Tuning a minibinder against a bacterial acylphosphatase

The surface this binder covers is made of two loops and one side of a helix on an acylphosphatase from Pseudomonadota. Each loop carries a phenylalanine, with charged and polar side chains nearby. The binder is a 71-residue minibinder with three helices.

Target sequence: MVISRKIFISGRVQGVFFRESTRQKADDLKLQGGVRNLNDGRVEVQVTGQEERVQRLIKWLKMGPKFAKVSTIEVIEMDVSERTDDPSALQQNAVFDVWSTK

Starting binder sequence: PPAAPAPGMTFEEEARDLIRYARELEGRPLDDPRVVALKARFDAFIDRLDGKPLPDEIQDGLAVIHFRFYQ

Computed backbone of the complex, before any changes:
């Protein structure tokens, strides 16, 4: 089953290679979406893919890369209608990207 | 927010020096004494940086060092 999630990660999560580490992990798991820094110091991940693989990414995000110190993680479910806002990302692009800071 | 960089250097200058040193050691095994020293310098620098932002090209260079040692 394909699911979509929006994830906010707090702690020492910027400047520790969190975004590129996340991209590499998501790519290994064949997930689509993206990751960005937020101006409030958090990292935001949006991910779409097979539920089992999305759950593996979320488990990894709770630890992060070597130098990260994750204090909290917030997982927000996205329904099917929100996925249609980016309908081509899953099948045609097959890409997990680092996005610009917002 | 301000950081406390190494005396006499900005964080940007120290990062560029780390990147240059890492490039000189490309291809050397991880147990080479200079590579061991590079890893120690890198780890200490990242802890001192404490998440402060650096320009994107510097972050990219540091990422190369990071992923040489950590995956």
């Amino acid at each position: 089953m394909v699911i979509s999630r929006k994830i906010f990660i707090s702690g020492r999560v910027q400047g520790v290679f969190f975004r590129e580490s996340t991209r590499q992990k998501a790519d290994d798991l064949k997930l689509q979406g993206g990751v960005r820094n937020l101006n409030d110091g958090r990292v935001e991940v949006q991910v779409t893919g097979q539920e089992e693989r999305v759950q593996r990414l979320i488990k990894w995000l709770k630890m992060g890369p070597k130098f990260a110190k994750v204090s909290t993680i917030e997982v927000i479910e996205m329904d099917v209608s929100e996925r249609t806002d980016d309908p081509s990302a899953l099948q045609q692009n097959a890409v997990f990207d680092v996005w610009s800071t917002k | 927010p301000p950081a406390a960089p190494a005396p006499g250097m900005t964080f940007e200058e120290e990062a560029r020096d780390l990147i240059r040193y890492a490039r000189e050691l490309e291809g050397r095994p991880l147990d080479d004494p200079r590579v061991v020293a590079l890893k120690a310098r890198f780890d200490a620098f990242i802890d001192r940086l404490d998440g402060k932002p650096l320009p994107d090209e510097i972050q990219d260079g540091l990422a190369v060092i990071h992923f040489r040692f950590y995956q």

At the start, the binder's second and third helices lie against target Phe17 and Phe67, while binder Asp47 and Asp50 form salt bridges with target Arg12. Each candidate makes one mutation in the running best, initially this starting design. All structures and binding effects here are computed predictions, not laboratory measurements.

Problem: Binder Leu49, in the second helix, has no steady contact with the target. What does Leu49 to Phe do?

Solution: It is predicted to destabilize the complex greatly, and Leu49 stays. The candidate cannot be placed on the target with confidence. The larger ring may disturb the binder's own packing.

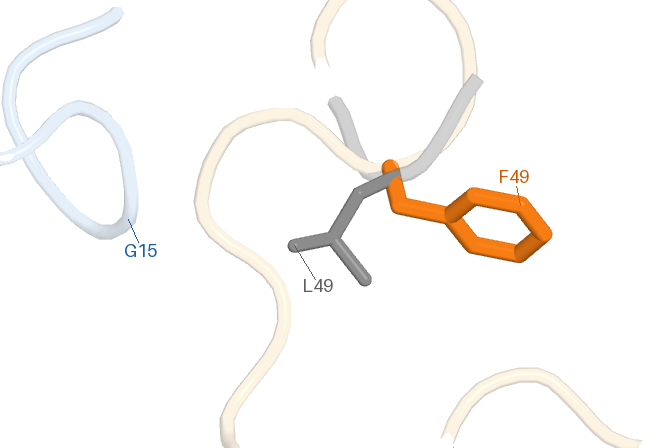
Leu49 to Phe, overlaid on the earlier pose near target Gly15, with the old side chain gray, the new one orange and the target blue. Throughout, dashed lines are the polar contacts of just the one model drawn; only those that persist from model to model count as bonds in the text.

Problem: Binder Asp43, also in the second helix, rests against target Phe67. How does Asp43 to Ala fare?

Solution: Predicted affinity rises, and this candidate becomes the running best. Ala43 touches the same ring. A methyl group probably suits that nonpolar neighbor better than a carboxylate, which is costly to shield from water.

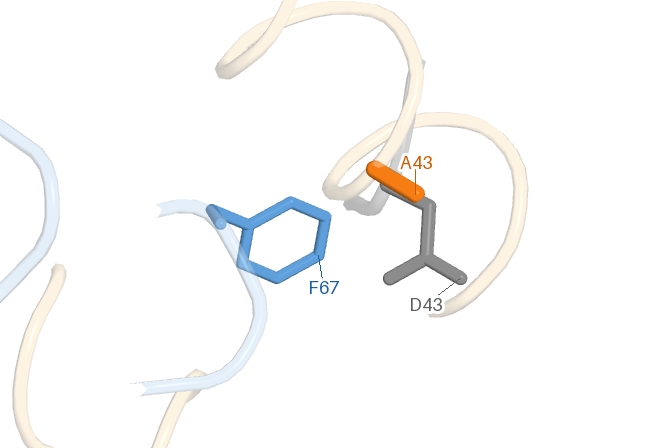
Asp43 to Ala beside target Phe67.

Problem: Binder Gly51 sits in a loop and grazes target Gln14 and Gly15. What follows from Gly51 to Tyr?

Solution: Predicted affinity falls steeply, so the glycine stays. No reliable pose emerges. The loop may depend on glycine's small size or on backbone angles that other residues adopt less easily.

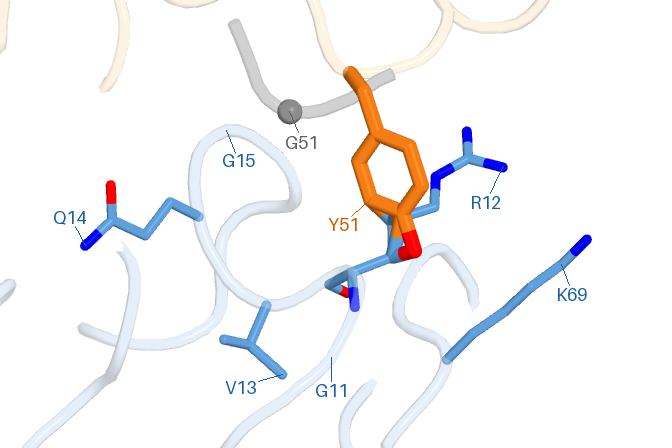
Gly51 to Tyr near target Arg12, Val13, Gln14 and Gly15.

Problem: Binder Leu62, in the third helix, presses on target Phe17. Does Leu62 to Tyr help or hurt?

Solution: It is expected to hurt badly and is dropped. The binder's placement becomes uncertain, so the cause is a guess: a long ring with a polar tip may not fit the space leucine fills.

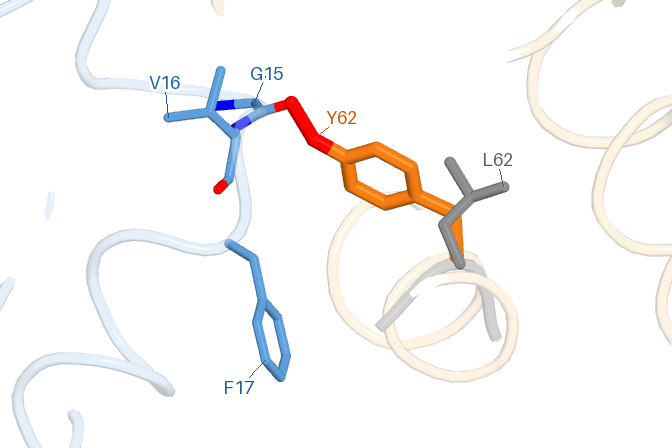
Leu62 to Tyr beside target Gly15, Val16 and Phe17.

Problem: Binder Gln59, in the third helix, hydrogen bonds to target Arg19. What is the effect of Gln59 to Met?

Solution: The mutation is predicted to boost binding and joins Ala43 in the running best. Met59 gives up the hydrogen bond and lies against target Gly15 and Phe17. Its slim, flexible, nonpolar chain seems to fit this surface well enough to outweigh the loss.

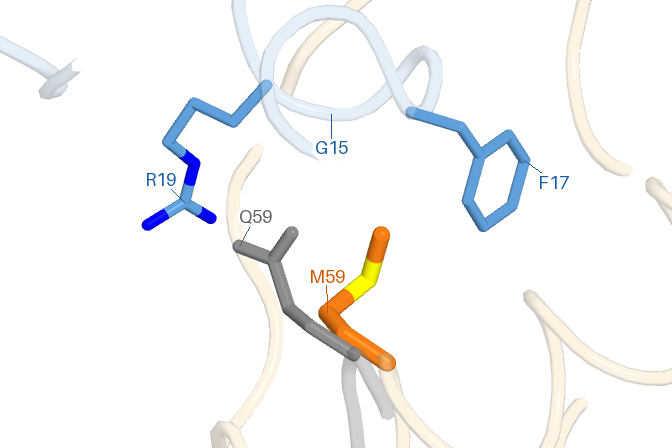
Gln59 to Met with target Gly15, Phe17 and Arg19.

Problem: Binder Asp50, in a loop, forms a salt bridge with target Arg12. What happens when Asp50 to Arg reverses its charge?

Solution: Predicted affinity is about the same, and Asp50 stays. Arg50 puts a positive charge near target Arg12, while binder Pro53 gains contact with target Gln14. These changes may offset each other, or the original salt bridge may contribute little.

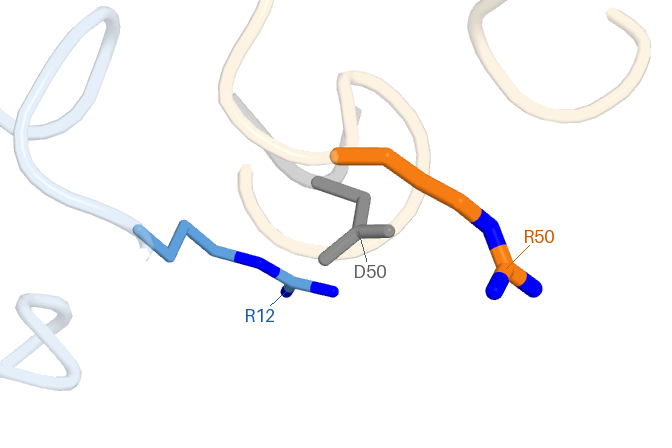
Asp50 to Arg next to target Arg12.

Problem: Binder Ile46, in the second helix, touches both target Phe17 and target Phe67. What comes of Ile46 to Leu?

Solution: It is predicted to diminish binding sharply, so Ile46 is kept. Leucine reaches both rings too, and the contacts alone do not explain the loss. Isoleucine branches closer to the backbone, a shape that may fit here more exactly.

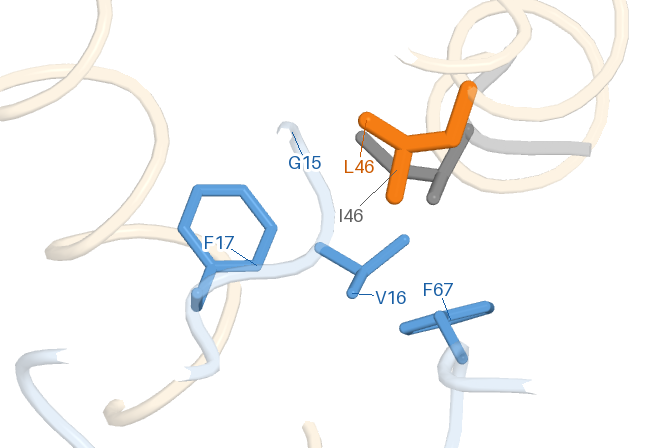
Ile46 to Leu with target Phe17 and Phe67.

Problem: Binder His66 meets the same two target phenylalanines from the third helix. How does His66 to Tyr compare?

Solution: Predicted binding is essentially unchanged, and His66 remains. Tyr66 keeps both rings as neighbors, touches target Lys66 and hydrogen bonds to its backbone. Meanwhile binder Phe67 loses contact with target Phe17, which may cancel any gain.

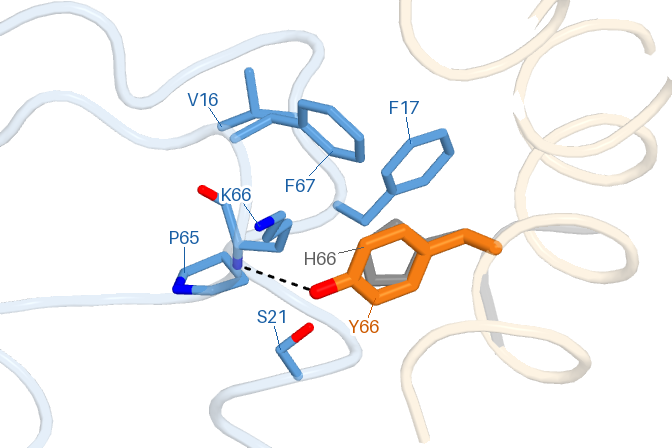
His66 to Tyr among target Phe17, Lys66 and Phe67.

Problem: Binder Phe11, in the first helix, makes no lasting contact with the target. What does Phe11 to Pro bring?

Solution: It is predicted to stabilize the complex and is carried forward with Ala43 and Met59. Pro11 has no steady target contact either. Binder Pro53 now touches target Gln14, but that also happens with Asp50 to Arg for no net gain, so the contacts offer no clear explanation. An indirect effect on the binder's fold is possible.

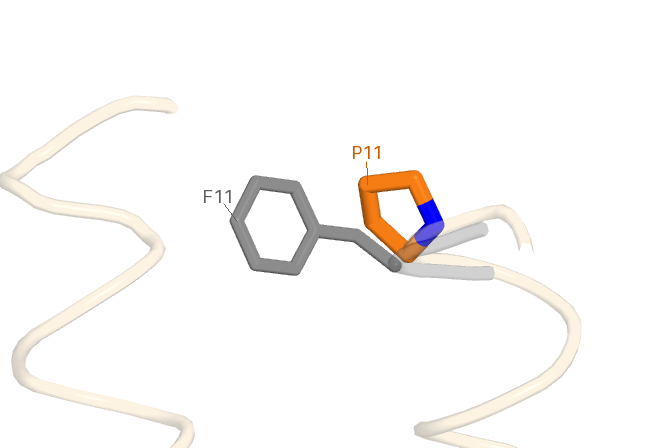
Phe11 to Pro, with no target residue close enough to be drawn.

Problem: The binder's own Phe67, in the third helix, lies across target Phe17, Glu20, Ser21 and Gln24. What is the result of Phe67 to Ala?

Solution: Predicted affinity falls, and the running best keeps its phenylalanine. Ala67 has no steady hold on the target. A methyl group is probably too short to reach the target helix that the ring covers.

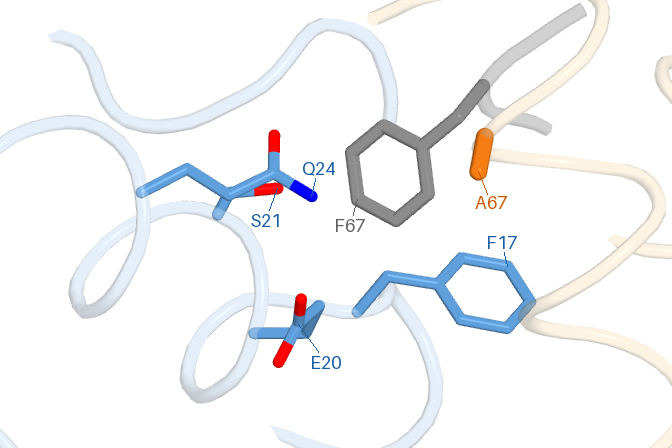
Binder Phe67 to Ala opposite target Phe17, Glu20, Ser21 and Gln24.

Problem: Binder Met59 rests on target Gly15 and Phe17. How does the complex respond to Met59 to Tyr?

Solution: The mutation is expected to hurt, and Met59 stays. Tyr59 touches the same residues and adds a hydrogen bond to the backbone of target Phe17, but binder Pro53 comes away from target Gln14. Accommodating the rigid ring may cost more than the bond returns.

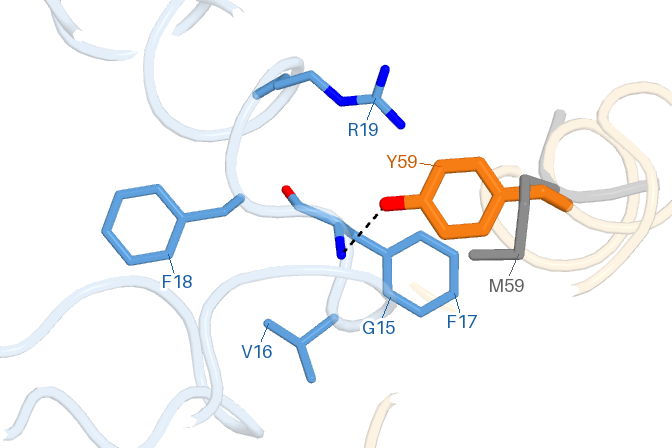
Met59 to Tyr along target residues Gly15 through Arg19.

Problem: Binder Phe67 spans target Phe17 and the helix residues Glu20, Ser21 and Gln24. Where does Phe67 to Val lead?

Solution: It is predicted to diminish binding and is not kept. Val67 only brushes target Gln24. Together with the alanine result, this suggests that the position needs reach and breadth as well as nonpolar character.

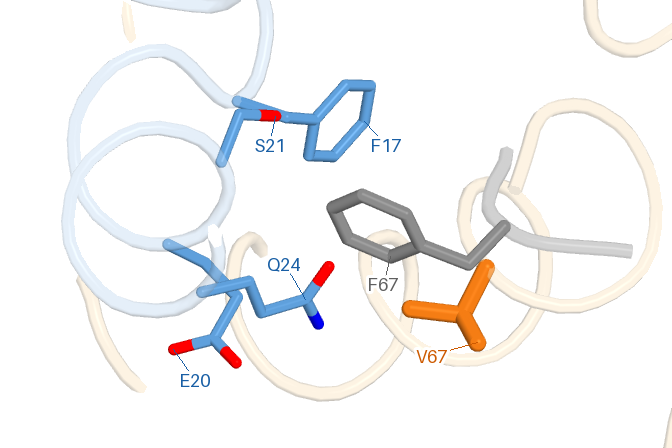
Binder Phe67 to Val with target Phe17, Glu20, Ser21 and Gln24.

Problem: In the running best, binder Gly51 lightly touches target Arg12, Gln14 and Gly15. What does Gly51 to Pro do?

Solution: It is predicted to destabilize the complex severely, and Gly51 remains. Pro51 only skims target Gln14. The backbone of binder Ile46 gains a hydrogen bond to target Arg12, while binder Pro53 loses target Gln14. Proline's restricted backbone probably forces the loop into a less suitable shape.

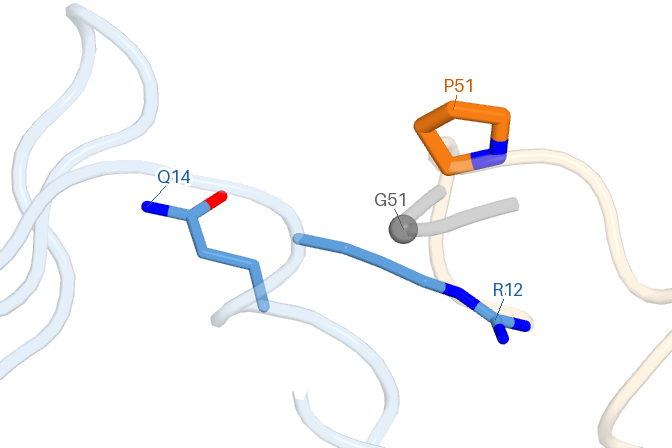
Gly51 to Pro near target Arg12 and Gln14.

Problem: Binder Gly51 still sits at the fringe of target Arg12, Gln14 and Gly15. How does Gly51 to Tyr fare now that the binder carries Met59 and Pro11?

Solution: Predicted affinity again falls sharply, and the candidate is set aside. This time there is a pose, with Tyr51 against target Arg12. That contact apparently cannot make up for losing glycine's compactness or backbone freedom.

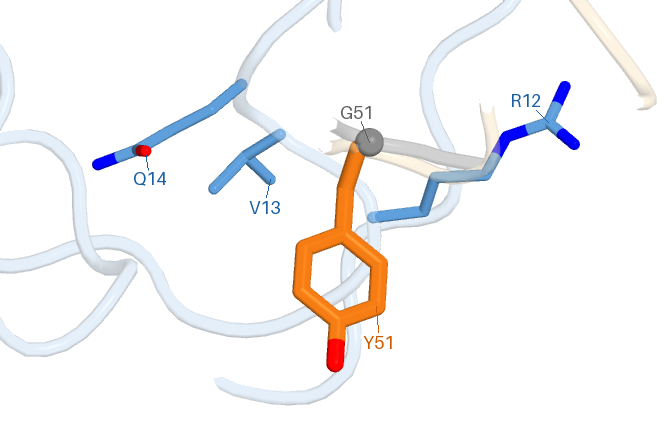
Gly51 to Tyr beside target Arg12, Val13 and Gln14.

Problem: Binder Tyr70, in the tail after the third helix, leans on target Lys66 and Phe67. What happens with Tyr70 to Ala?

Solution: Predicted affinity holds roughly level, and the running best retains Tyr70. Ala70 still touches target Phe67, and its backbone hydrogen bonds to target Lys66. The large ring appears dispensable, perhaps because these contacts stand in for it.

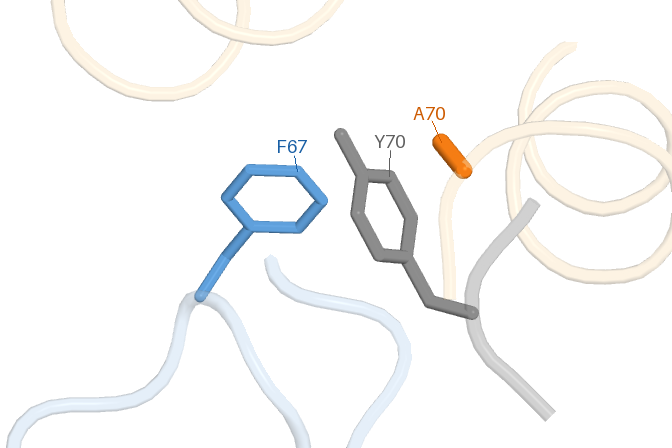
Tyr70 to Ala near target Phe67, with the old binder overlaid on the new pose.

Problem: Binder Ile46 sits against target Phe17 and Phe67. What is the effect of an aromatic replacement, Ile46 to Phe?

Solution: It is expected to hurt greatly, so isoleucine stays. Phe46 contacts both target rings, while binder Pro53 loses its contact with target Gln14. As with leucine, the likely issue is how well the side chain's shape fits its neighbors.

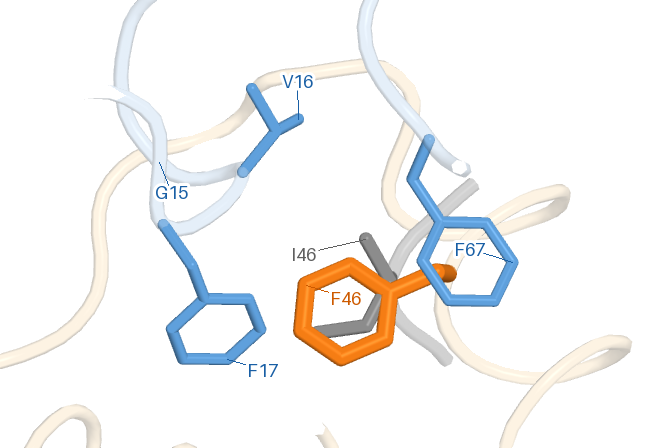
Ile46 to Phe with target Gly15, Val16, Phe17 and Phe67.

Problem: Binder Met59 covers target Gly15 and Phe17. How does Met59 to Leu, a swap between nonpolar residues of similar size, turn out?

Solution: It is predicted to diminish binding drastically and is discarded. There is no dependable pose from which to read contacts. Leucine's shorter, branched chain may be unable to follow the path methionine takes.

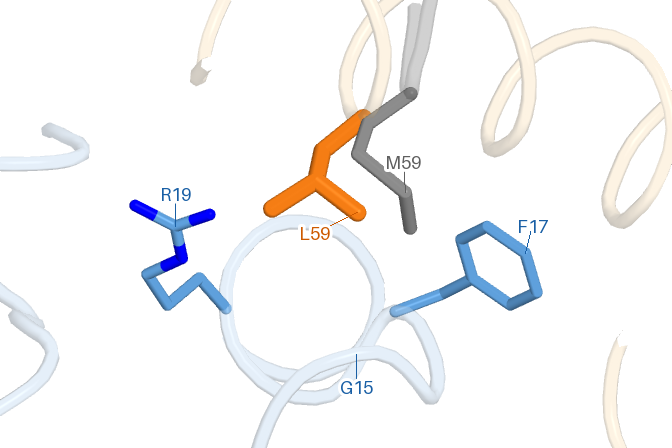
Met59 to Leu near target Gly15, Phe17 and Arg19.

Problem: Binder Met59 touches target Gly15 and Phe17, with target Arg19 nearby. What does Met59 to Glu do?

Solution: Predicted affinity falls, and methionine is retained. Glu59 forms a salt bridge with target Arg19 but gives up Gly15 and Phe17, and binder Pro53 parts from target Gln14. As with glutamine, a polar link to that arginine seems worth less than well-fitted nonpolar contact.

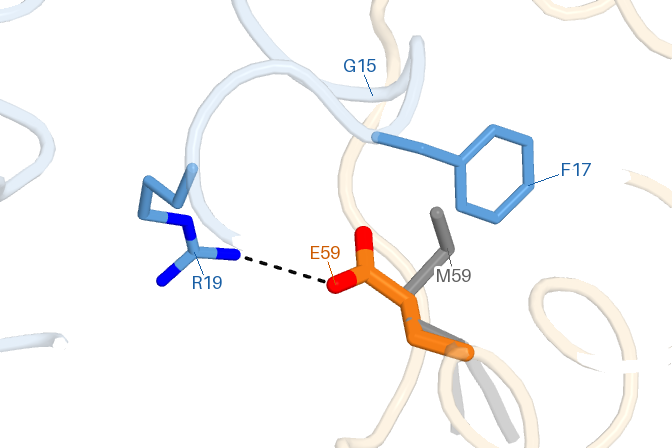
Met59 to Glu with target Gly15, Phe17 and Arg19.

The best design overall carries Phe11 to Pro, Asp43 to Ala and Gln59 to Met. Its predicted binding is far better than that of the starting design, and its interface is modelled with confidence.

Final binder sequence: PPAAPAPGMTPEEEARDLIRYARELEGRPLDDPRVVALKARFAAFIDRLDGKPLPDEIMDGLAVIHFRFYQ

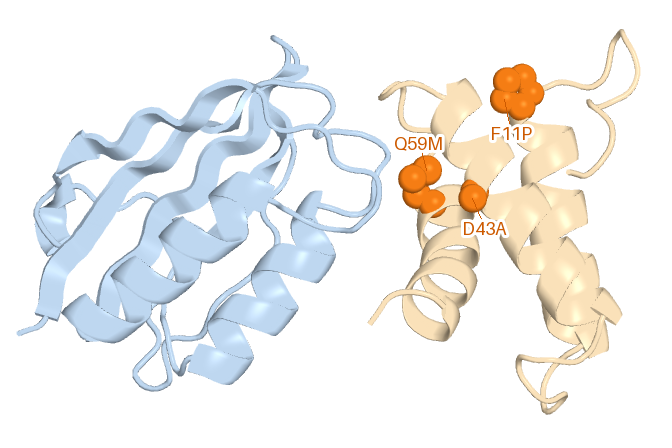
The whole final complex, with the target pale blue, the binder pale orange and the side chains that differ from the start as orange spheres.

The predictions favor a binder that surrounds the target's two phenylalanines with closely fitted, mostly nonpolar side chains. Binder Phe42, Met59, Leu62 and Ala63 meet target Phe17, binder Ala43 and Tyr70 meet target Phe67, and binder Ile46 and His66 touch both. Binder Phe67 extends the interface from target Phe17 onto the target helix. Binder Asp47 pairs with target Arg12 and binder Pro53 rests on target Gln14, though no candidate mutates either of them, or Phe42 or Ala63.

Among the residues tried, the predictions prefer small, uncharged alanine at binder position 43, isoleucine at 46, flexible methionine at 59, leucine at 62 and a broad aromatic ring at 67. Away from the main contacts, they favor proline at 11, leucine at 49 and glycine at 51. Positions 50, 66 and 70 each tolerate the one replacement tried. The predictions argue against putting aromatic bulk at 46, 49, 59 or 62, replacing Gly51, shrinking binder Phe67, or trading methionine's contacts for a polar link to target Arg19. Even leucine is a poor predicted substitute at 46 and 59, which suggests that this target selects for side-chain shape as well as hydrophobicity.